# Side-chain choices in a minibinder for a MarR family regulator

The target is a bacterial transcriptional regulator of the MarR family. The site of interest spans helices and adjoining loops, with many charged side chains around a few nonpolar ones.

Target sequence: MNQNIIPTECPYYLISRVSLTVAAALKTDLTAADLEHVKPAYLGVLMALWLEEGLKTNELGRRSGLEPSTMTGLLDRMERDGFLIRRADPEDRRAQLIELTDLGRGIRREVTEVVTKTIARMFAGIPETDLAHLKETLRAVLANQPAKGES

Starting minibinder, 94 residues: MSEESRRQAELAEEARDARIRVYRKAGVDPAKADRKVRSFERKAERARKSGDREYFFDFIAASLGALEHLGKQRGLDVSDELRSARRRLRRLRR

This is the structural model for those sequences.
Amino acid sequence: MNQNIIPTECPYYLISRVSLTVAAALKTDLTAADLEHVKPAYLGVLMALWLEEGLKTNELGRRSGLEPSTMTGLLDRMERDGFLIRRADPEDRRAQLIELTDLGRGIRREVTEVVTKTIARMFAGIPETDLAHLKETLRAVLANQPAKGES
Amino acid sequence: MSEESRRQAELAEEARDARIRVYRKAGVDPAKADRKVRSFERKAERARKSGDREYFFDFIAASLGALEHLGKQRGLDVSDELRSARRRLRRLRR
């Protein structure tokens, strides 16, 4: 029995390494496009808001694939950097609605172009059947730890 | 050049001039300011030539919003510097 995890052979560490590597590529390509204000960490929230503004924080987290504990700090940084604002929900005083600023809304085309091109480059040379299988496998891993309260 | 395209070029020029005024007020390093202005010019021209008017107006709006944000980060109110370009943007976007 192997008593140690070998990082280059463990799927978890491989997934983590790929995530970091793709994020670094995104940061590089955004900077080259004069979009250095757009951090890779912001992309999930931006993409969700470009589809629908005025989301509550918990719904935005679900659509962005982010944990609630991550959302507070991330939204603070994005608001400080000028991409979004938060305001009280007139129909639920305990909730905040998240809206894009002109900056957050107006960068959609350029950011989408960069992200699409970077992702295409990072996954180049992989047959479509292998990518489909990879997605199925990753979704199966996520299903082994379902979100709390969902059934 | 169509009349719409000419009006967009005039708005881009006004937004460019606003960008220069804000950089000057904020004390941005002249070499950095020049690079950012040239980048704005290239991107504005690309957006205008795309023929996608919403893309162009979104780009201009984002550019002006970024300048306002830069002012806020430095404790500066740049409303005056942005007023004319914002008024023209609203008029043409209508």

The binder's second helix faces the target's A33, D34, E36 and E110. Its third helix runs along the target helix bearing D102, L103, G106 and R109, and reaches R80, D81 and G82. All structures and binding effects described here come from computational prediction, not from laboratory measurement.

Each candidate is made from the best design so far, called the reference, and compared with it. Mutations always name binder residues.

## 1. A62->S

The binder's A62 rests against the target's L103 and G106. What happens when serine adds a hydroxyl there?

Result: The candidate is predicted to bind more weakly. Serine keeps the contact with G106 and hydrogen-bonds to the backbone of L103, but that bond probably does not repay the cost of taking a hydroxyl out of water.

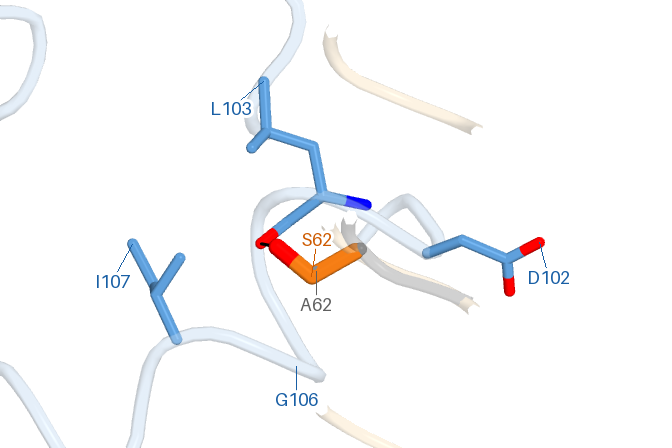
A62->S near target D102, L103, G106 and I107, with the old side chain gray, the new one orange and target residues blue. The close-ups each come from a single predicted structure, whose polar contacts are dashed; the text counts only contacts that most of the models share.

## 2. A61->I

The binder's A61 lies against the target's D102. How does the larger, branched isoleucine fare?

Result: It is disfavored by the calculation. Isoleucine still touches only D102, so it seems to put more hydrocarbon beside a charged group without finding a new partner.

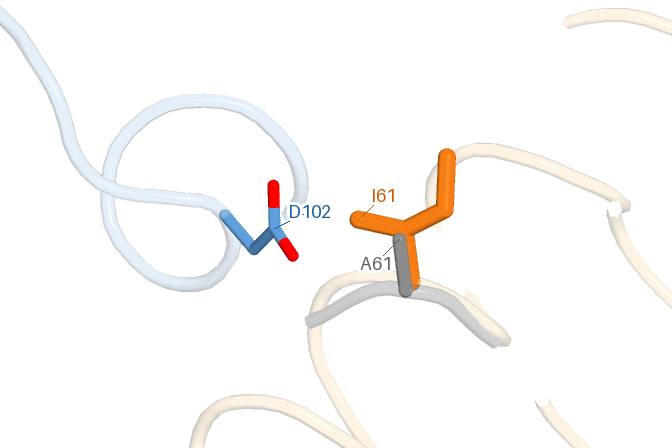
A61->I beside target D102.

## 3. A61->H/A62->K

These two binder alanines together cover the target's D102, L103 and G106. What if both become larger and polar?

Result: A large predicted loss follows, and the binder can no longer be placed reliably. Crowding against the target helix is plausible, though the two mutations cannot be judged separately.

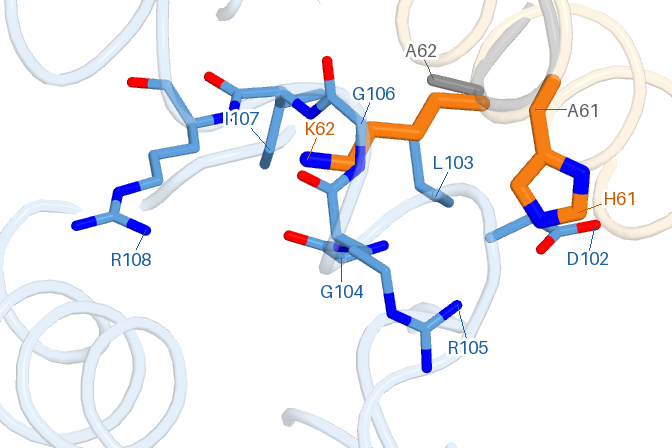
A61->H/A62->K laid onto the reference pose, with target residues D102 through R108.

## 4. K43->L

The binder's K43 lies along the target's E110, forms a salt bridge with it, and hydrogen-bonds to the backbone of target A33. What does leucine do in its place?

Result: It is predicted to weaken binding greatly, leaving no dependable model of the complex. Leucine offers hydrocarbon for packing, but lacks the charged tip that probably anchors this position.

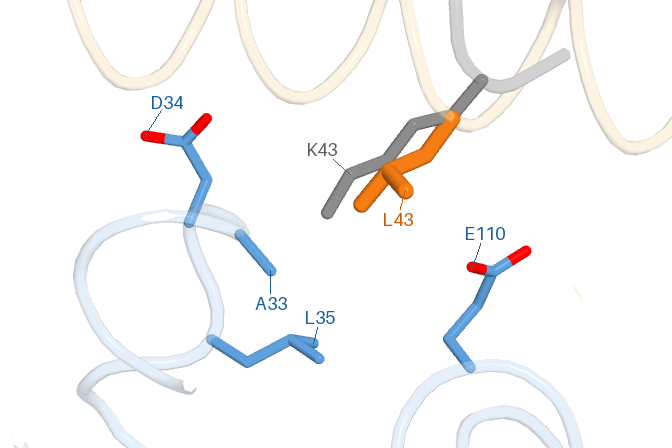
K43->L with target A33, D34, L35 and E110.

## 5. K43->N

Asparagine is neutral but can donate hydrogen bonds. How does it compare with the lysine that links the target's A33 and E110?

Result: The calculation strongly disfavors it, and the binder's placement is uncertain. Polarity alone appears insufficient without lysine's reach and positive charge.

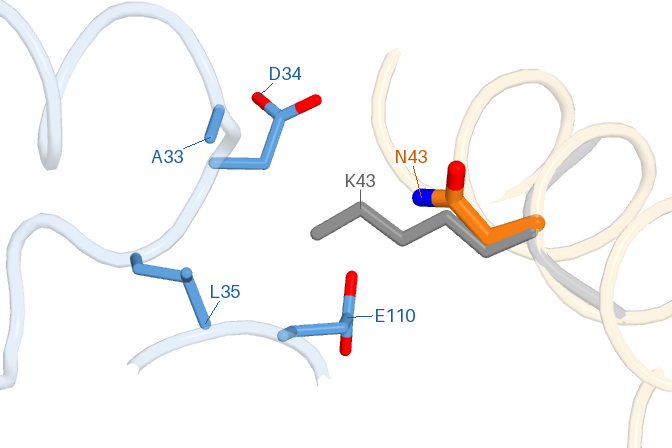
K43->N laid onto the reference pose, with target A33, D34, L35 and E110.

## 6. Y55->H/G65->A

The binder's Y55 leans on the target's R109, while its G65 has no consistent partner. What comes of a smaller ring at the first and a methyl group at the second?

Result: The pair is predicted to strengthen binding, and this candidate replaces the starting design as the reference. H55 still meets R109, and A65 now touches target D102 and L103. Alanine may fill a gap and steady the helix, but neither mutation is tested alone, so the credit cannot be assigned.

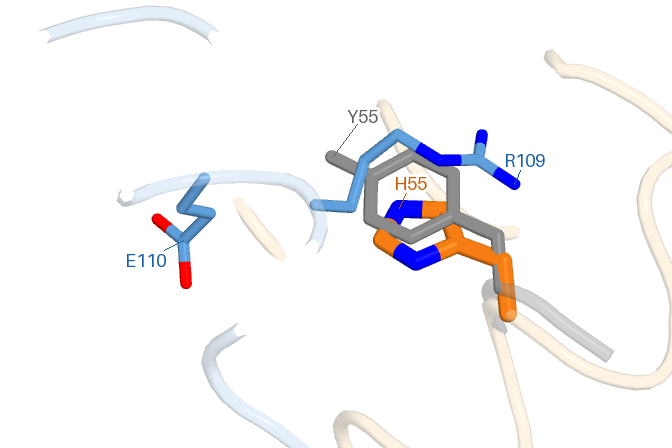
Y55->H with target R109 and E110.

## 7. D58->M/Q73->W

The binder's D58 only grazes the target's G106, as its Q73 does target R80. What do large hydrophobic side chains do at these margins?

Result: The candidate is predicted to bind far more weakly. With no trustworthy arrangement of the complex, contacts cannot show which mutation is responsible.

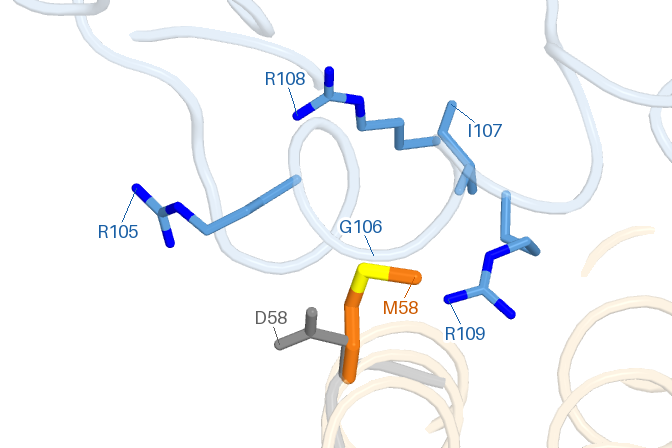
D58->M laid onto the reference pose, with target residues R105 through R109.

## 8. A62->S

The reference now carries H55 and A65, and its A62 still sits against the target's L103 and G106. How does serine fare in this setting?

Result: This time the predicted loss is large. Serine again touches G106 and bonds to the L103 backbone, suggesting the same penalty for burying a polar group. The contacts do not explain why the loss is greater.

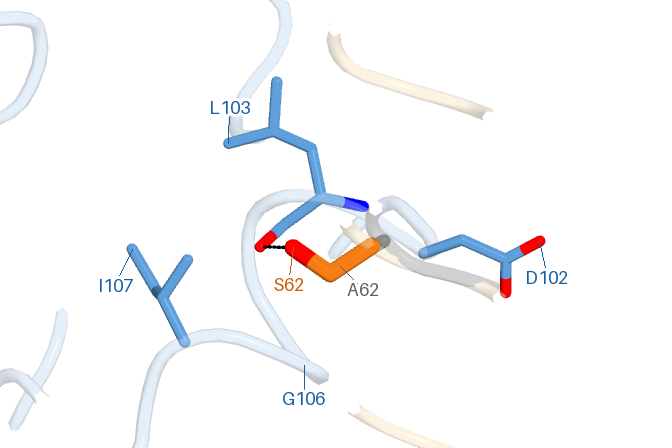
A62->S with target D102, L103, G106 and I107.

## 9. D58->H/H69->N

The binder's D58 brushes target G106. Its H69 hydrogen-bonds to the backbones of target R80 and D81 and rests against D81 and G82. What follows when both change?

Result: The pair is heavily disfavored by the calculation, which finds no convincing way to seat the binder. Asparagine may be too short to reach the target backbone, or losing D58, as in candidate 7, may matter more than its light contact suggests.

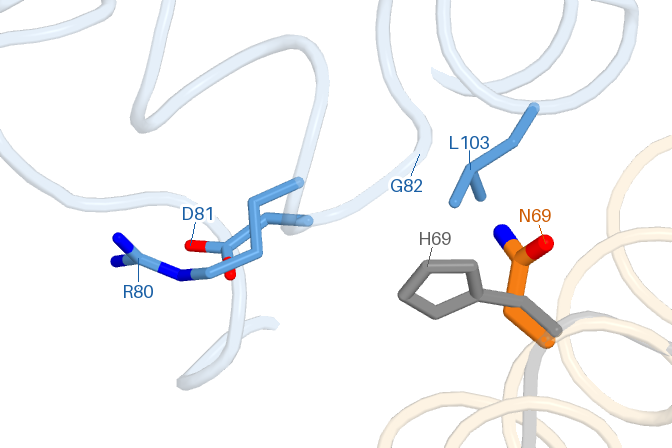
H69->N laid onto the reference pose, with target R80, D81, G82 and L103.

## 10. K43->E

The binder's K43 pairs with the target's E110 and bonds to its A33 backbone. What is the effect of reversing the charge?

Result: Predicted binding is much weaker, and no reliable complex emerges. Glutamate would likely repel E110 and cannot donate the backbone hydrogen bond. Together with leucine and asparagine, it points to a need for a long, positive side chain.

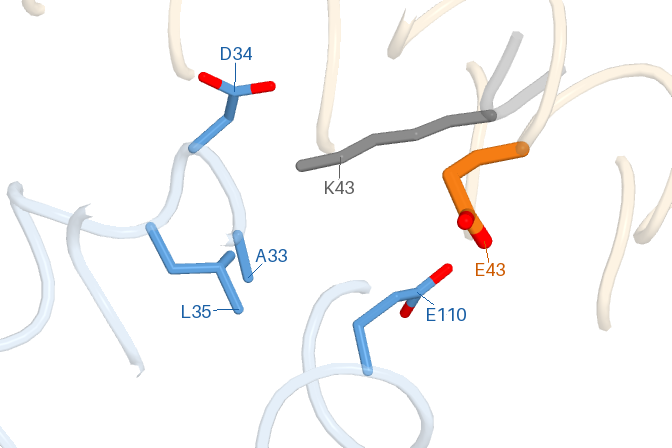
K43->E with target A33, D34, L35 and E110.

## 11. A62->P

The binder's A62 meets the target's L103 and G106 from within the third helix. What does proline do here?

Result: It brings a large predicted loss, with the binding geometry unresolved. Proline lacks the backbone hydrogen that helices use for bonding, so it probably distorts the helix where it meets the target.

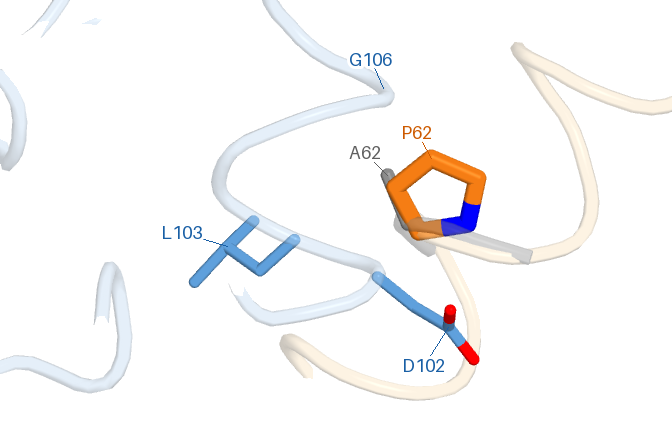
A62->P with target D102, L103 and G106.

## 12. K36->E

The binder's K36 forms a salt bridge with the target's E36, which happens to share its number. What if both are glutamates?

Result: The mutation is predicted to weaken binding sharply. The new glutamate has no lasting contact with the target, probably because the acidic loop repels it. A salt bridge appears between binder R42 and target D34, but evidently does not compensate.

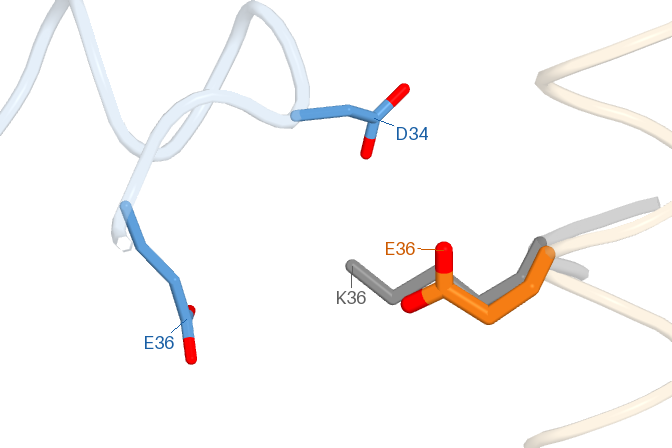
Binder K36->E with target D34 and E36.

## 13. S39->N/A66->G

The binder's S39 hydrogen-bonds to target D34, and its A66 just reaches target L103. What happens when the first grows and the second shrinks?

Result: Predicted binding is essentially unchanged, so the reference stays. N39 rests against D34 without the hydrogen bond, and G66 has no persistent contact. Neither original interaction seems decisive, although opposing effects could cancel.

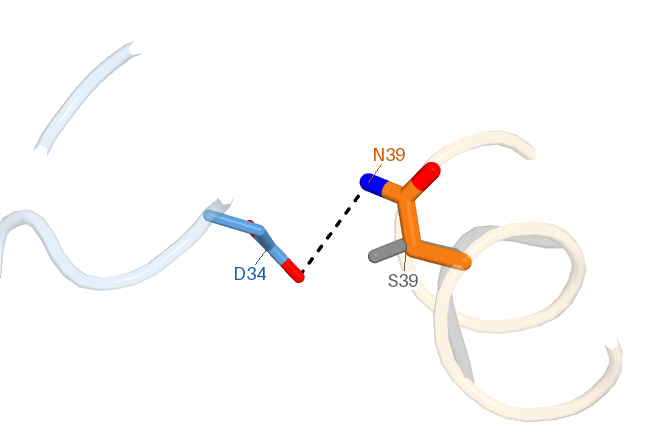
S39->N beside target D34.

## 14. A62->F

Phenylalanine is nonpolar like alanine, but much larger. How does it suit the binder position facing the target's L103 and G106?

Result: It is strongly disfavored by the calculation, and the binder has no well-defined position. Because G106 has no side chain, the helices can approach closely, probably leaving room for a methyl group and little more.

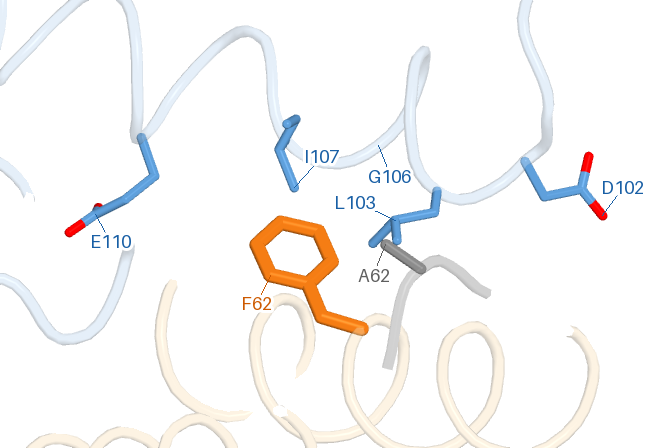
A62->F with target D102, L103, G106, I107 and E110.

## 15. H69->Q

The binder's H69 bonds to the target backbone at R80 and D81 and lies against D81 and G82. How does glutamine's flexible amide compare with the ring?

Result: The candidate is predicted to bind more tightly and becomes the reference. Q69 keeps just the hydrogen bond to R80 and the packing against D81, so contacts alone do not explain the gain. Glutamine may reach that backbone with better geometry.

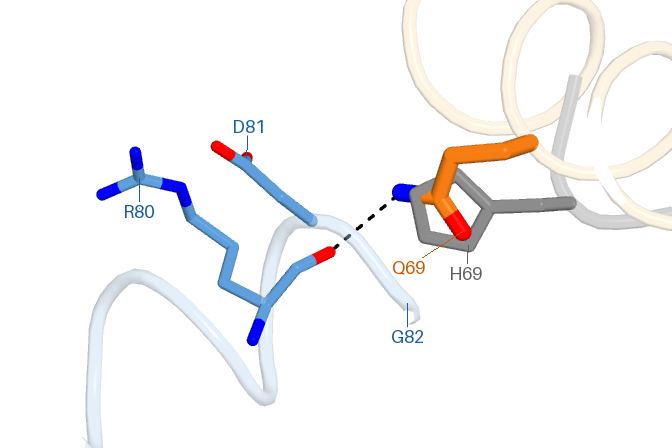
H69->Q with target R80, D81 and G82.

## 16. S50->R/A66->F

The binder's S50 skims target R109, and its A66 now lightly touches target H37 and L103. What do much larger residues do at both positions?

Result: The predicted loss is large, with no credible placement of the binder. Arginine might repel R109, or the rigid phenyl ring might not fit; this pair cannot distinguish the two.

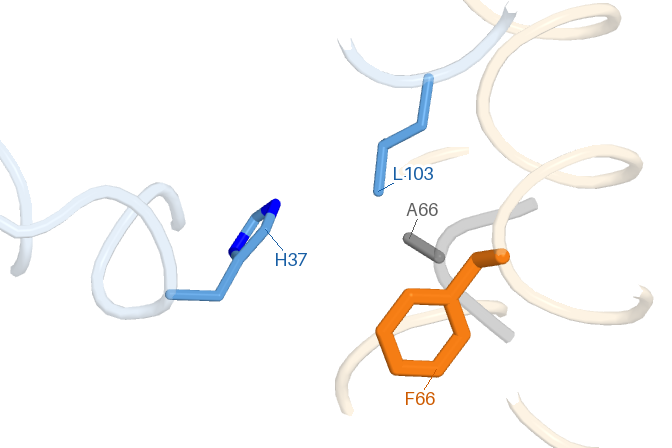
A66->F with target H37 and L103.

## 17. A65->Y

In the reference, the binder's A65 sits against the target's L103. What happens when its methyl group gives way to tyrosine's side chain?

Result: The candidate is predicted to bind much more weakly, and the modelled complex is unreliable. A position that accommodates glycine or alanine probably lacks space for an aromatic ring.

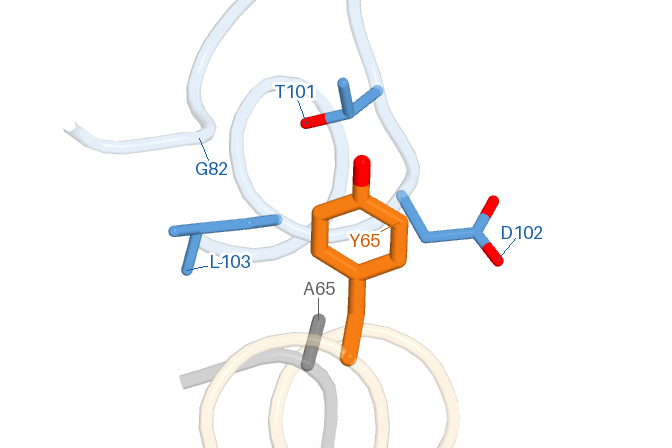
A65->Y with target G82, T101, D102 and L103.

## 18. A66->L

The binder's A66 makes only glancing contact with the target's H37 and L103. How does leucine fare there?

Result: It gives a predicted gain and is carried forward. L66 packs against both H37 and L103, suggesting that it fills space alanine leaves open and buries more nonpolar surface.

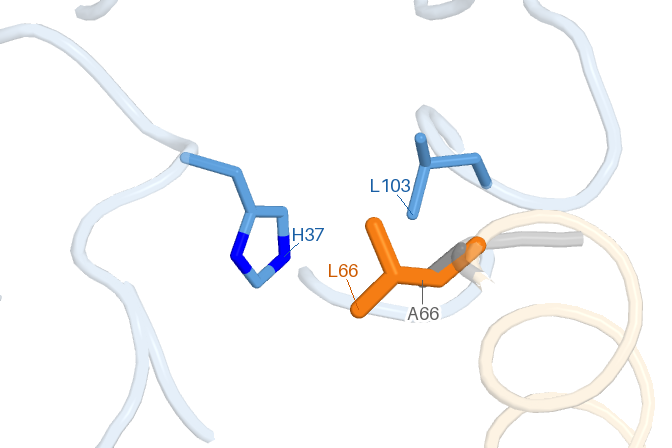
A66->L with target H37 and L103.

## The resulting design

The best design overall is candidate 18, which carries Y55->H/G65->A/A66->L/H69->Q. The calculation favors it by a wide margin over the start and models its interface with confidence.

Final sequence: MSEESRRQAELAEEARDARIRVYRKAGVDPAKADRKVRSFERKAERARKSGDREHFFDFIAASLALLEQLGKQRGLDVSDELRSARRRLRRLRR

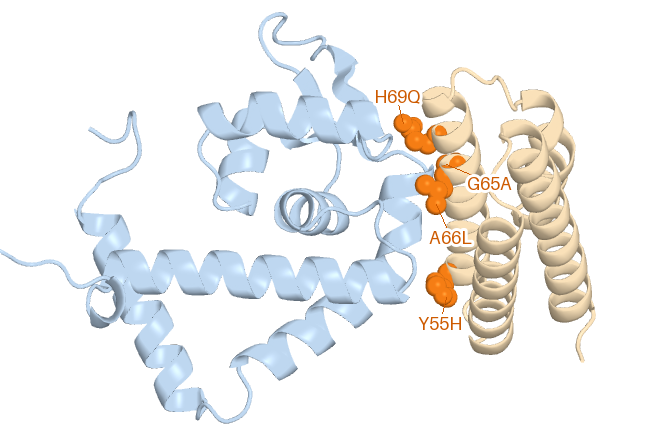
The whole final complex, with the target pale blue, the binder pale orange and the side chains that differ from the start as orange spheres.

## What this target wants from a binder

The predictions favor long, positive side chains opposite the target's acidic loop and E110. In the final model, binder K36 forms salt bridges with target D34 and E36, while binder K43 links target E110 and the A33 backbone. Charge reversal at either position is strongly disfavored, as are the neutral replacements tried at 43. Binder S39, which bonds to target D34, appears more tolerant. The salt bridge from binder D52 to target R109 is present in both the starting and final models, but is untested.

Around the target's L103 and G106, the predictions favor nonpolar side chains sized to the space: alanine at binder positions 61, 62 and 65, and leucine at 66. On either side, they favor glutamine at binder position 69 to meet the target's R80 backbone, and accept histidine at 55 against target R109.

They argue against bulk at binder positions 61, 62 and 65, and against a hydroxyl or proline at 62. Replacing binder D58 also deserves caution, although that evidence comes only from paired mutations.